An aspartate stands out on one helix of the target, an FtsK gamma domain-containing protein from Actinomycetes, its negative charge set beside nonpolar proline and leucine side chains.

Target sequence: MPDLITDDPDLNLAIRLVAEAQLGSPSFLARRMKIPFAAGVHFLDEMERRGIVGPADGSRARDVYVQVCAQCGRVGRRGFKTYPPGDFGGPALTVCASNTACRKRWPKRPDDEAGS

The binder is a 122-residue nanobody, starting from: QVQLQESGGGLVQPGGSLRLSCSASGSDIIFYKMGWYRQALGKQRELVANISLAGITKYIDSVKGRFTISRDNAKNMVYLQMNSLKPEDTAVYFCNAKPPFPPGGSGPTDYWGQGTQVTVSS

The predicted pose of the binder on its target:
């Protein structure tokens, strides 16, 4: 699998937004990230190259091939569970299927890290 | 091709403030990750702060809380507000523009300004 975490914070944000919304749309990214439409297209093209979204299909949103954990932020194709919308009409909640592995990815407090 | 020109450097006493400006021409900065680097005499050039296309900022630890990077895409300008200046901040400060994506071939490298001197006298 291509690396889904990059050293580009804008691309990482774009991937998270697309995965959370399940919406591969340049106008969606442009609005949410406050970037030009052309930059939104560029991020989606990069996501396509990385296997994260499908190809451009006219004005339709691209297929999204990844999910994101609402708890730890992991992006991936597999290893998720989805809880259905609650009785009050909220959206479905997607989290890692393994709670133990998920918790290891939570931000560490300073005293949790090994020394040098 | 983007061309960068810094201004706003000068001599200032410890505890003082300066605002550096970086004027860009030849391309719109909205497509670039922008940054400030500095080089003190006898030292390697180091990152000070950067700001992504979406406005995500990063700072080195020694300037956090004292320096603020910002961008004005409409004016094609990047700024570095430097407060509580210390003698160890003395350096030539360079504006930098990075292509928005990793190079996959013979794409452009980083673009640099010529630098502006900041001197904090003790």

Residues are numbered sequentially along each chain, not by an antibody scheme, and all mutations are in the binder. Every structure and binding effect here comes from computation rather than measurement.

## Mutant 1

A54G and I56L alter CDR2, while P100Y puts an aromatic ring in CDR3. The starting design, the current lead, has no reliably placed binding mode, so the old residues have no assignable contacts. The variant should bind less tightly than the lead. It cannot be placed either, leaving the loss unexplained.

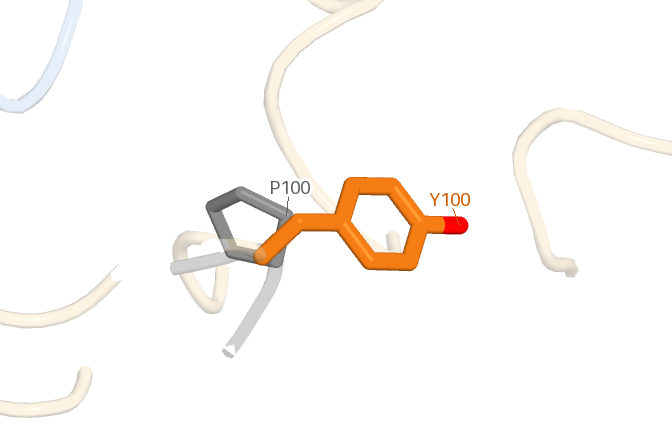
P100Y, with the old binder overlaid on the new pose, the old side chain gray and the new orange; target residues, otherwise blue, are too distant to appear. Here and below, any dashes link polar atoms that lie close in one sampled model; only those that persist from model to model count as bonds in the text.

## Mutant 2

S52Y enlarges a small polar residue, I56T makes a nonpolar one more polar, and P100Y removes a proline. Checked in silico, this looks like a downgrade. No dependable interface emerges to say why.

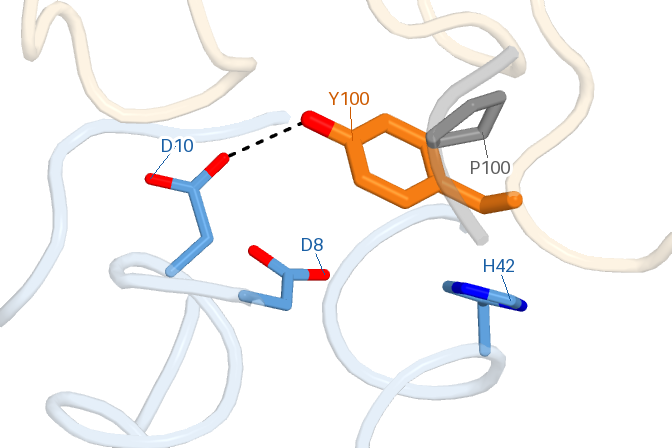
P100Y with target Asp8, Asp10 and His42.

## Mutant 3

F31W enlarges a CDR1 ring, I56T adds a hydroxyl, and F101G deletes a CDR3 ring. The change is predicted to hurt binding. The docking stays uncertain, so no contact can be blamed.

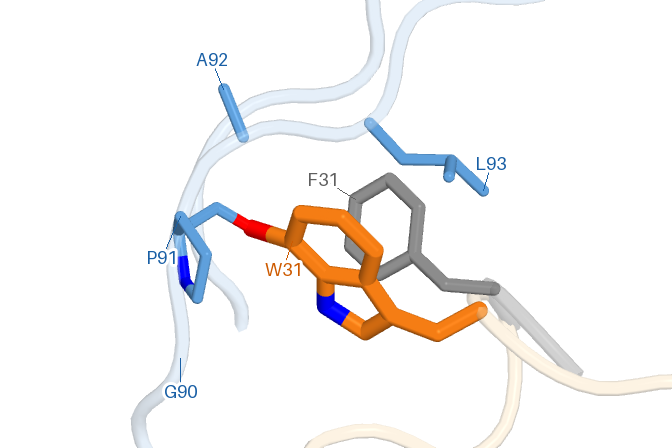
F31W, with the old binder overlaid on the new pose, and target Gly90, Pro91, Ala92 and Leu93.

## Mutant 4

I30L moves a side-chain branch, S52T adds a methyl group, and F101N trades a ring for an amide. With these made, the nanobody is expected to bind worse. Again there is no trustworthy structure to interpret, and the starting design remains the lead.

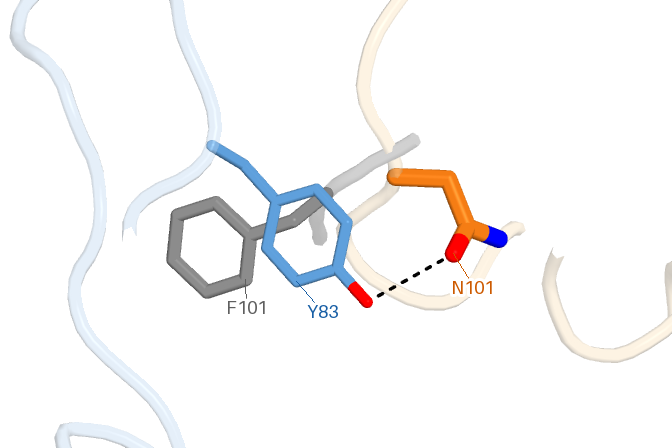
F101N, with the old binder overlaid on the new pose, and target Tyr83.

## Mutant 5

S52T and L53I put beta-branched residues side by side in CDR2, and G104P restricts the CDR3 backbone. This variant is modelled as a stronger binder and becomes the current lead.

A defined interface appears. Binder Thr52 hydrogen-bonds to target Asp10, while binder Ile53 makes a backbone hydrogen bond with that aspartate and rests against target Phe43. Beta branching may hold CDR2 in a shape that suits the carboxylate. Binder Pro104 makes no lasting contact but could help by stiffening its loop. All three mutations carry forward, with the credit undivided.

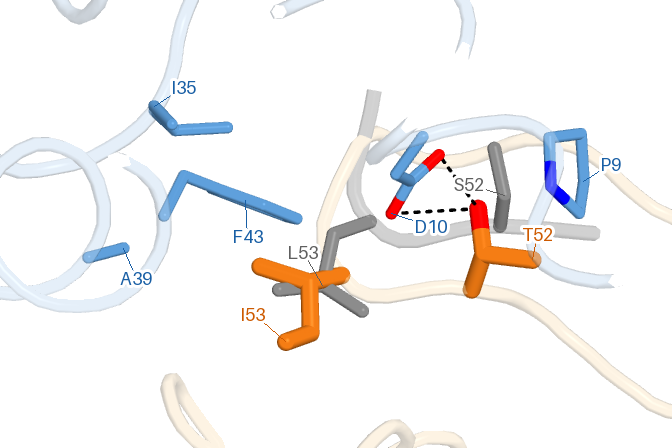
L53I and S52T with target Pro9, Asp10, Ile35, Ala39 and Phe43.

## Mutant 6

T52F removes the hydroxyl beside target Asp10, and I53L restores leucine beside Phe43. F101I replaces a ring lying against target Leu11, His42, Phe43 and Glu46. The computed verdict is a large loss. The defined binding mode disappears, perhaps because phenylalanine at 52 is bulky and its side chain cannot hydrogen-bond, though either other mutation could contribute.

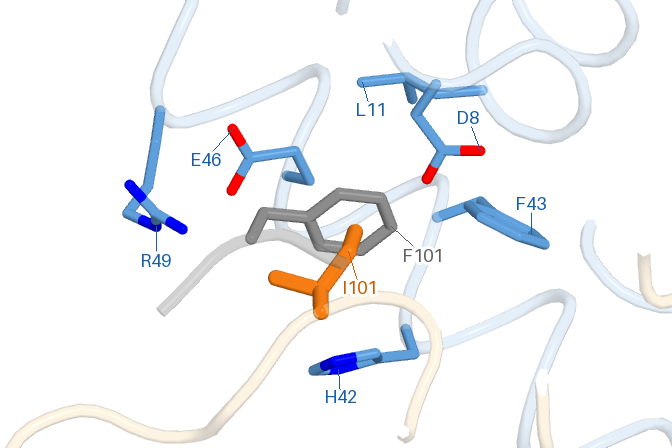
F101I with target Asp8, Leu11, His42, Phe43 and Glu46.

## Mutant 7

I56K charges a residue touching target Pro9, F101T removes the ring beside target His42 and Phe43, and P104D replaces a proline with no steady partner. The variant should bind far less tightly than the lead. It has no settled position on the target, plausibly because both loops give up nonpolar surface.

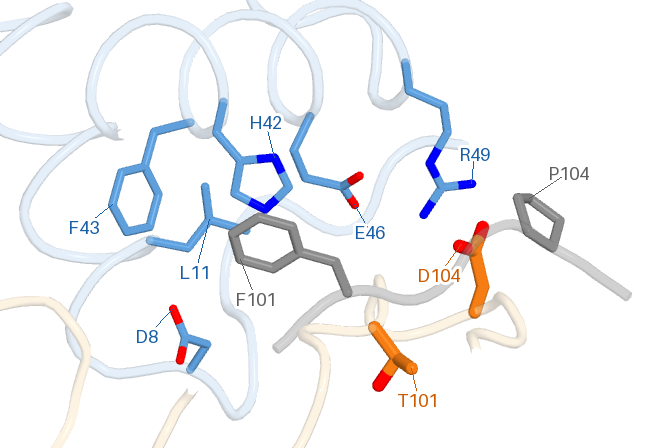
F101T and P104D, overlaid on the earlier pose, with target Leu11, His42, Phe43 and Glu46.

## Mutant 8

I30S shrinks a residue touching target Pro36. P99R and P100K replace prolines with basic residues; the first proline has no steady contact, and the second only grazes target Asp8. In silico, this looks like a major upgrade, and all three mutations enter the current lead.

Binder Lys100 forms a salt bridge with target Asp8 and lies against Phe43, while binder Ser30 still meets target Pro36. The nanobody shifts, bringing its Phe31, Ile53 and Ile56 against target Pro36, Ile35 and Leu13, respectively. In exchange, its Phe31 leaves target His42, and its Phe101 leaves target Leu11 and Glu46. The charge pair and broader CDR2 packing probably explain the gain. Binder Arg99 finds no stable partner, and no mutation is tested alone.

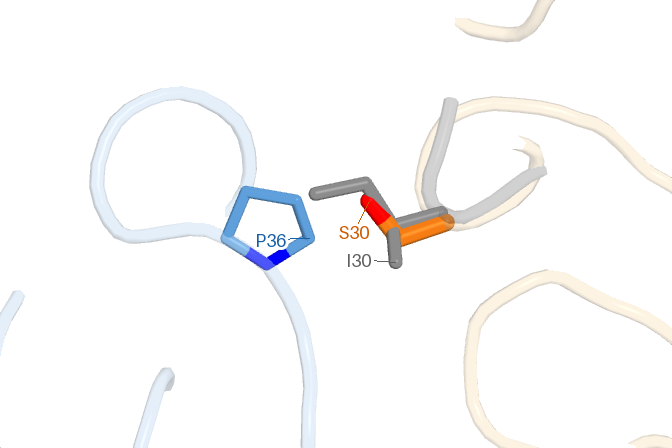
I30S, with the old binder overlaid on the new pose, and target Pro36.

## Mutant 9

I56V shortens the side chain on target Pro9 and Leu13, and K100R changes the base paired with Asp8. F101L replaces the ring on target Ala39, His42 and Phe43. The change is predicted to hurt binding badly. No reliable docking remains, suggesting that shape matters even when charge and hydrophobic character are conserved.

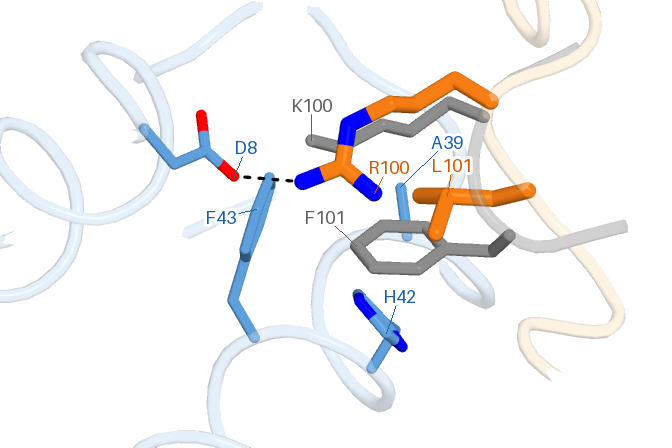
F101L and K100R with target Asp8, Ala39, His42 and Phe43.

## Mutant 10

A54I enlarges the residue against target Asp10 and Met33, and I56S shrinks the one on Pro9 and Leu13. F101Y adds a hydroxyl to the ring on target Ala39, His42 and Phe43. With these made, the nanobody is expected to bind much worse.

Binder Ile54 reaches target Leu13, which binder Ser56 releases. Binder Tyr101 hydrogen-bonds to target Asp8 and trades Ala39 for Leu11 and Glu46, while binder Pro103 meets target His42. However, binder Ile53 and Lys100 both come off target Phe43, a loss that may outweigh the new contacts.

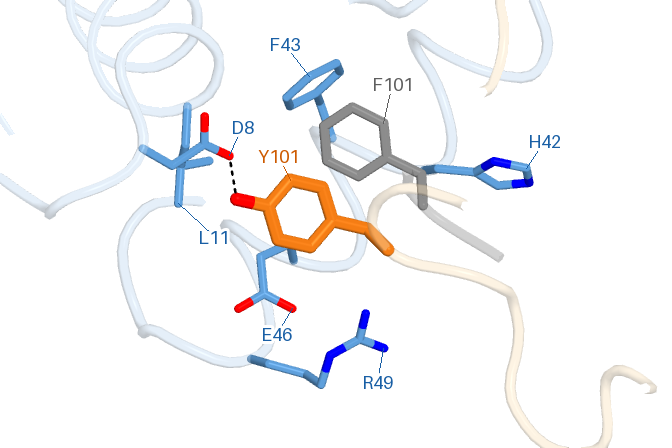
F101Y, with the old binder overlaid on the new pose, and target Asp8, Leu11, His42, Phe43 and Glu46.

## Mutant 11

T52N and A54Y alter residues hydrogen-bonded to target Asp10, and F101S removes the ring beside target Phe43. This variant is modelled as a far weaker binder, without a dependable interface. Crowding around the aspartate and lost aromatic packing are both plausible causes.

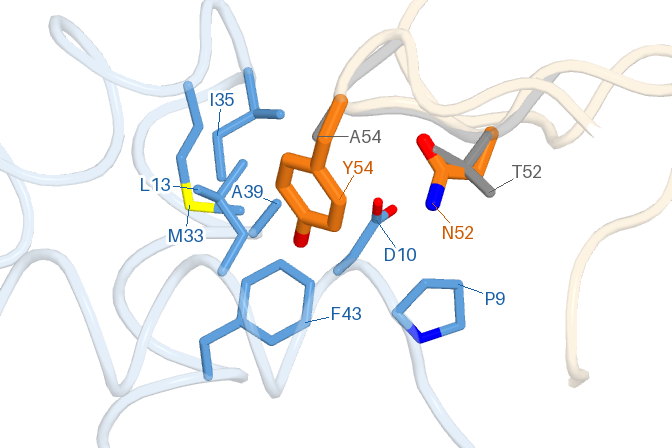
A54Y and T52N, overlaid on the earlier pose, with target Pro9, Asp10, Leu13 and Met33.

## Mutant 12

S30M and F31M replace residues touching target Pro36, the latter also touching Ala38. K100R swaps the lysine that meets target Asp8 and Phe43. The computed verdict is a loss.

Both methionines reach target Pro36, and binder Met31 exchanges target Ala38 for Ala39. Binder Arg100 keeps the salt bridge but leaves target Phe43. Lysine may therefore offer useful packing as well as charge, although losing the CDR1 ring could also be responsible.

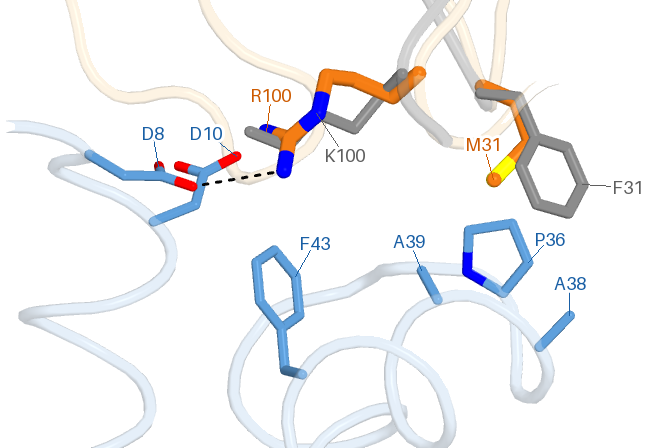
F31M and K100R with target Asp8, Pro36, Ala38, Ala39 and Phe43.

## Mutant 13

A54G removes the methyl beside target Asp10 and Met33, and I56V trims the residue on Pro9 and Leu13. F101E puts an acid where a ring meets target Ala39, His42 and Phe43. The variant should bind far less tightly than the lead. Its placement becomes uncertain, possibly from thinner packing and added negative charge near the target's acidic residues.

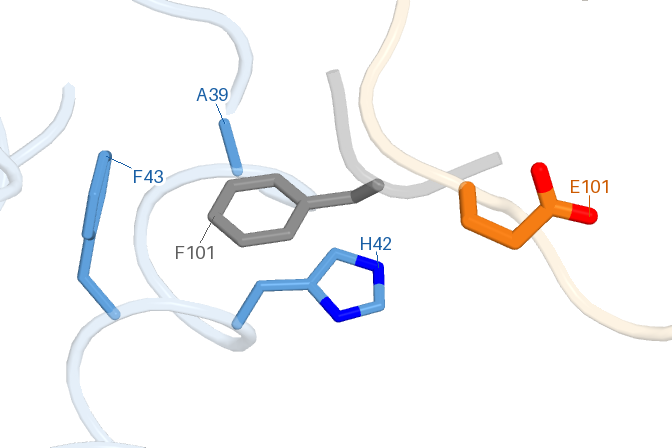
F101E, overlaid on the earlier pose, with target Ala39, His42 and Phe43.

## Mutant 14

S30A removes a hydroxyl near target Pro36, T52R lengthens a partner of target Asp10, and I53L reshapes the residue on target Ile35 and Phe43. In silico, this looks like a severe downgrade. No clear binding mode survives. Arginine complements aspartate in charge but may be too large here, and leucine may also disturb the loop.

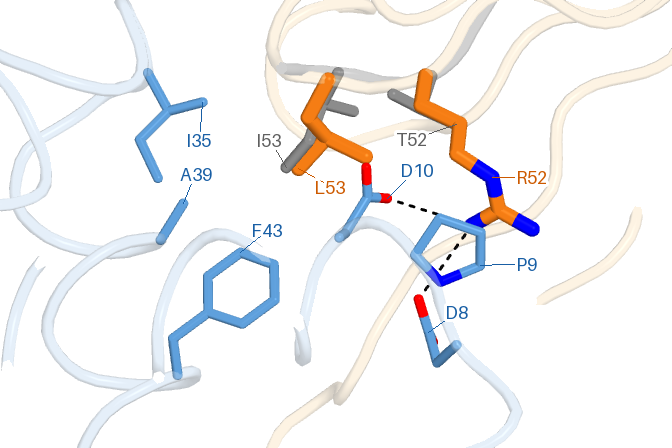
I53L and T52R with target Asp8, Asp10, Ile35 and Phe43.

## Mutant 15

S30I, T52S and K100P restore starting residues at positions touching target Pro36, Asp10, and Asp8 with Phe43, respectively. The change is predicted to hurt binding greatly.

Binder Ile30 keeps its packing and Ser52 its hydrogen bond, but Pro100 merely brushes target Asp8. The nanobody shifts: its Phe31 returns from target Pro36 to His42, its Phe101 picks up target Asp8 and Leu11, and CDR2 releases target Ile35 and Leu13. Much of mutant 8's rearrangement is undone with binder Arg99 still present. That points toward Lys100 as important, without excluding effects at 30 and 52.

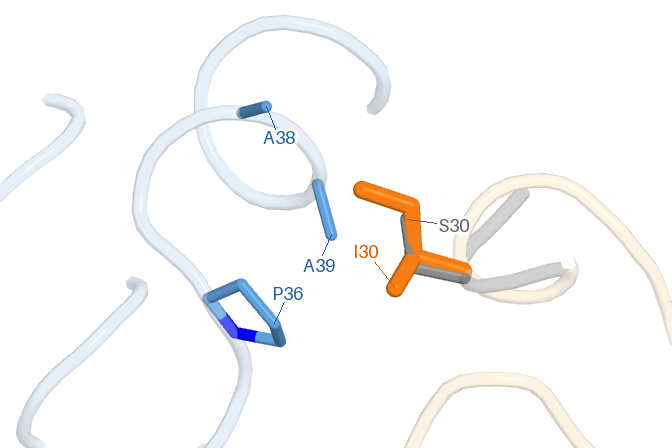
S30I, with the old binder overlaid on the new pose, and target Pro36, Ala38 and Ala39.

## Mutant 16

F31W enlarges the ring on target Pro36 and Ala38. T52R and F101R put arginines at positions touching target Asp10 and the Phe43 patch, respectively. With these made, the nanobody is expected to bind much worse. It cannot be docked convincingly, which suggests that extra positive charge does not make up for a poor fit.

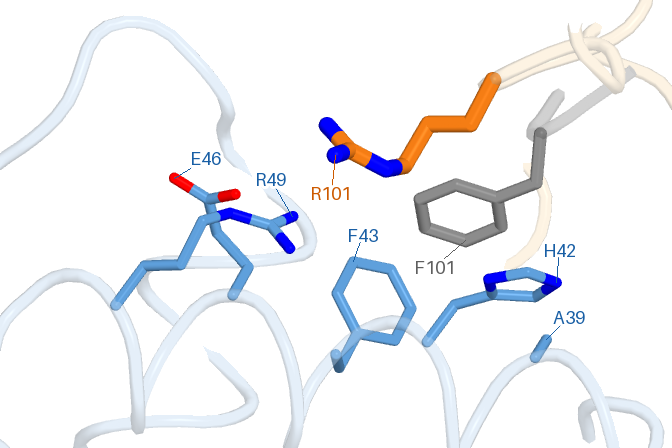
F101R, overlaid on the earlier pose, with target Ala39, His42, Phe43, Glu46 and Arg49.

## The design and the site

The best design is mutant 8, carrying I30S, S52T, L53I, P99R, P100K and G104P. It is predicted to bind far better than the start, with moderate confidence in the modelled interface.

Final sequence: QVQLQESGGGLVQPGGSLRLSCSASGSDISFYKMGWYRQALGKQRELVANITIAGITKYIDSVKGRFTISRDNAKNMVYLQMNSLKPEDTAVYFCNAKRKFPPPGSGPTDYWGQGTQVTVSS

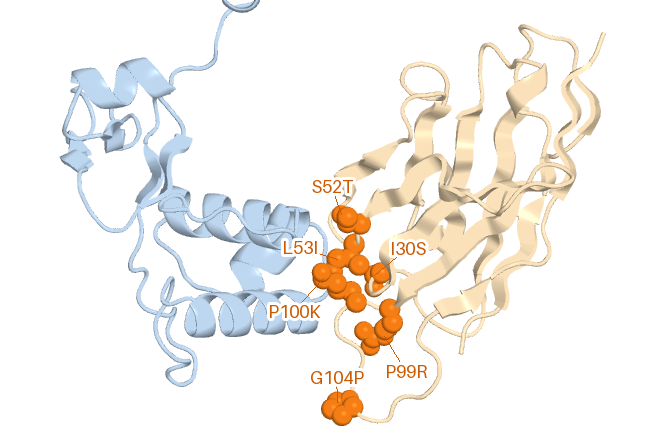
The whole final complex, with the target pale blue, the binder pale orange and side chains that differ from the start as orange spheres.

The predictions favor a compact CDR2 around target Asp10: a small hydroxyl-bearing residue at binder position 52, supported by backbone hydrogen bonds at 53 and 54. Nonpolar packing surrounds these bonds, with binder Ile53 on target Ile35 and Phe43, binder Ala54 on target Met33, and binder Ile56 on target Pro9 and Leu13.

In CDR3, they favor lysine at 100, reaching both target Asp8 and Phe43, and phenylalanine at 101 against target Ala39, His42 and Phe43. In CDR1, a ring at 31 covers target Pro36 and Ala38, while serine at 30 suffices to touch that proline.

Because mutations come in groups, the cautions for single positions are inferences. The models argue against bulk at 52 or 54, shorter or polar residues at 56, proline or arginine at 100, and replacing Phe101. New contacts are unlikely to pay if they cost the packing on target Phe43.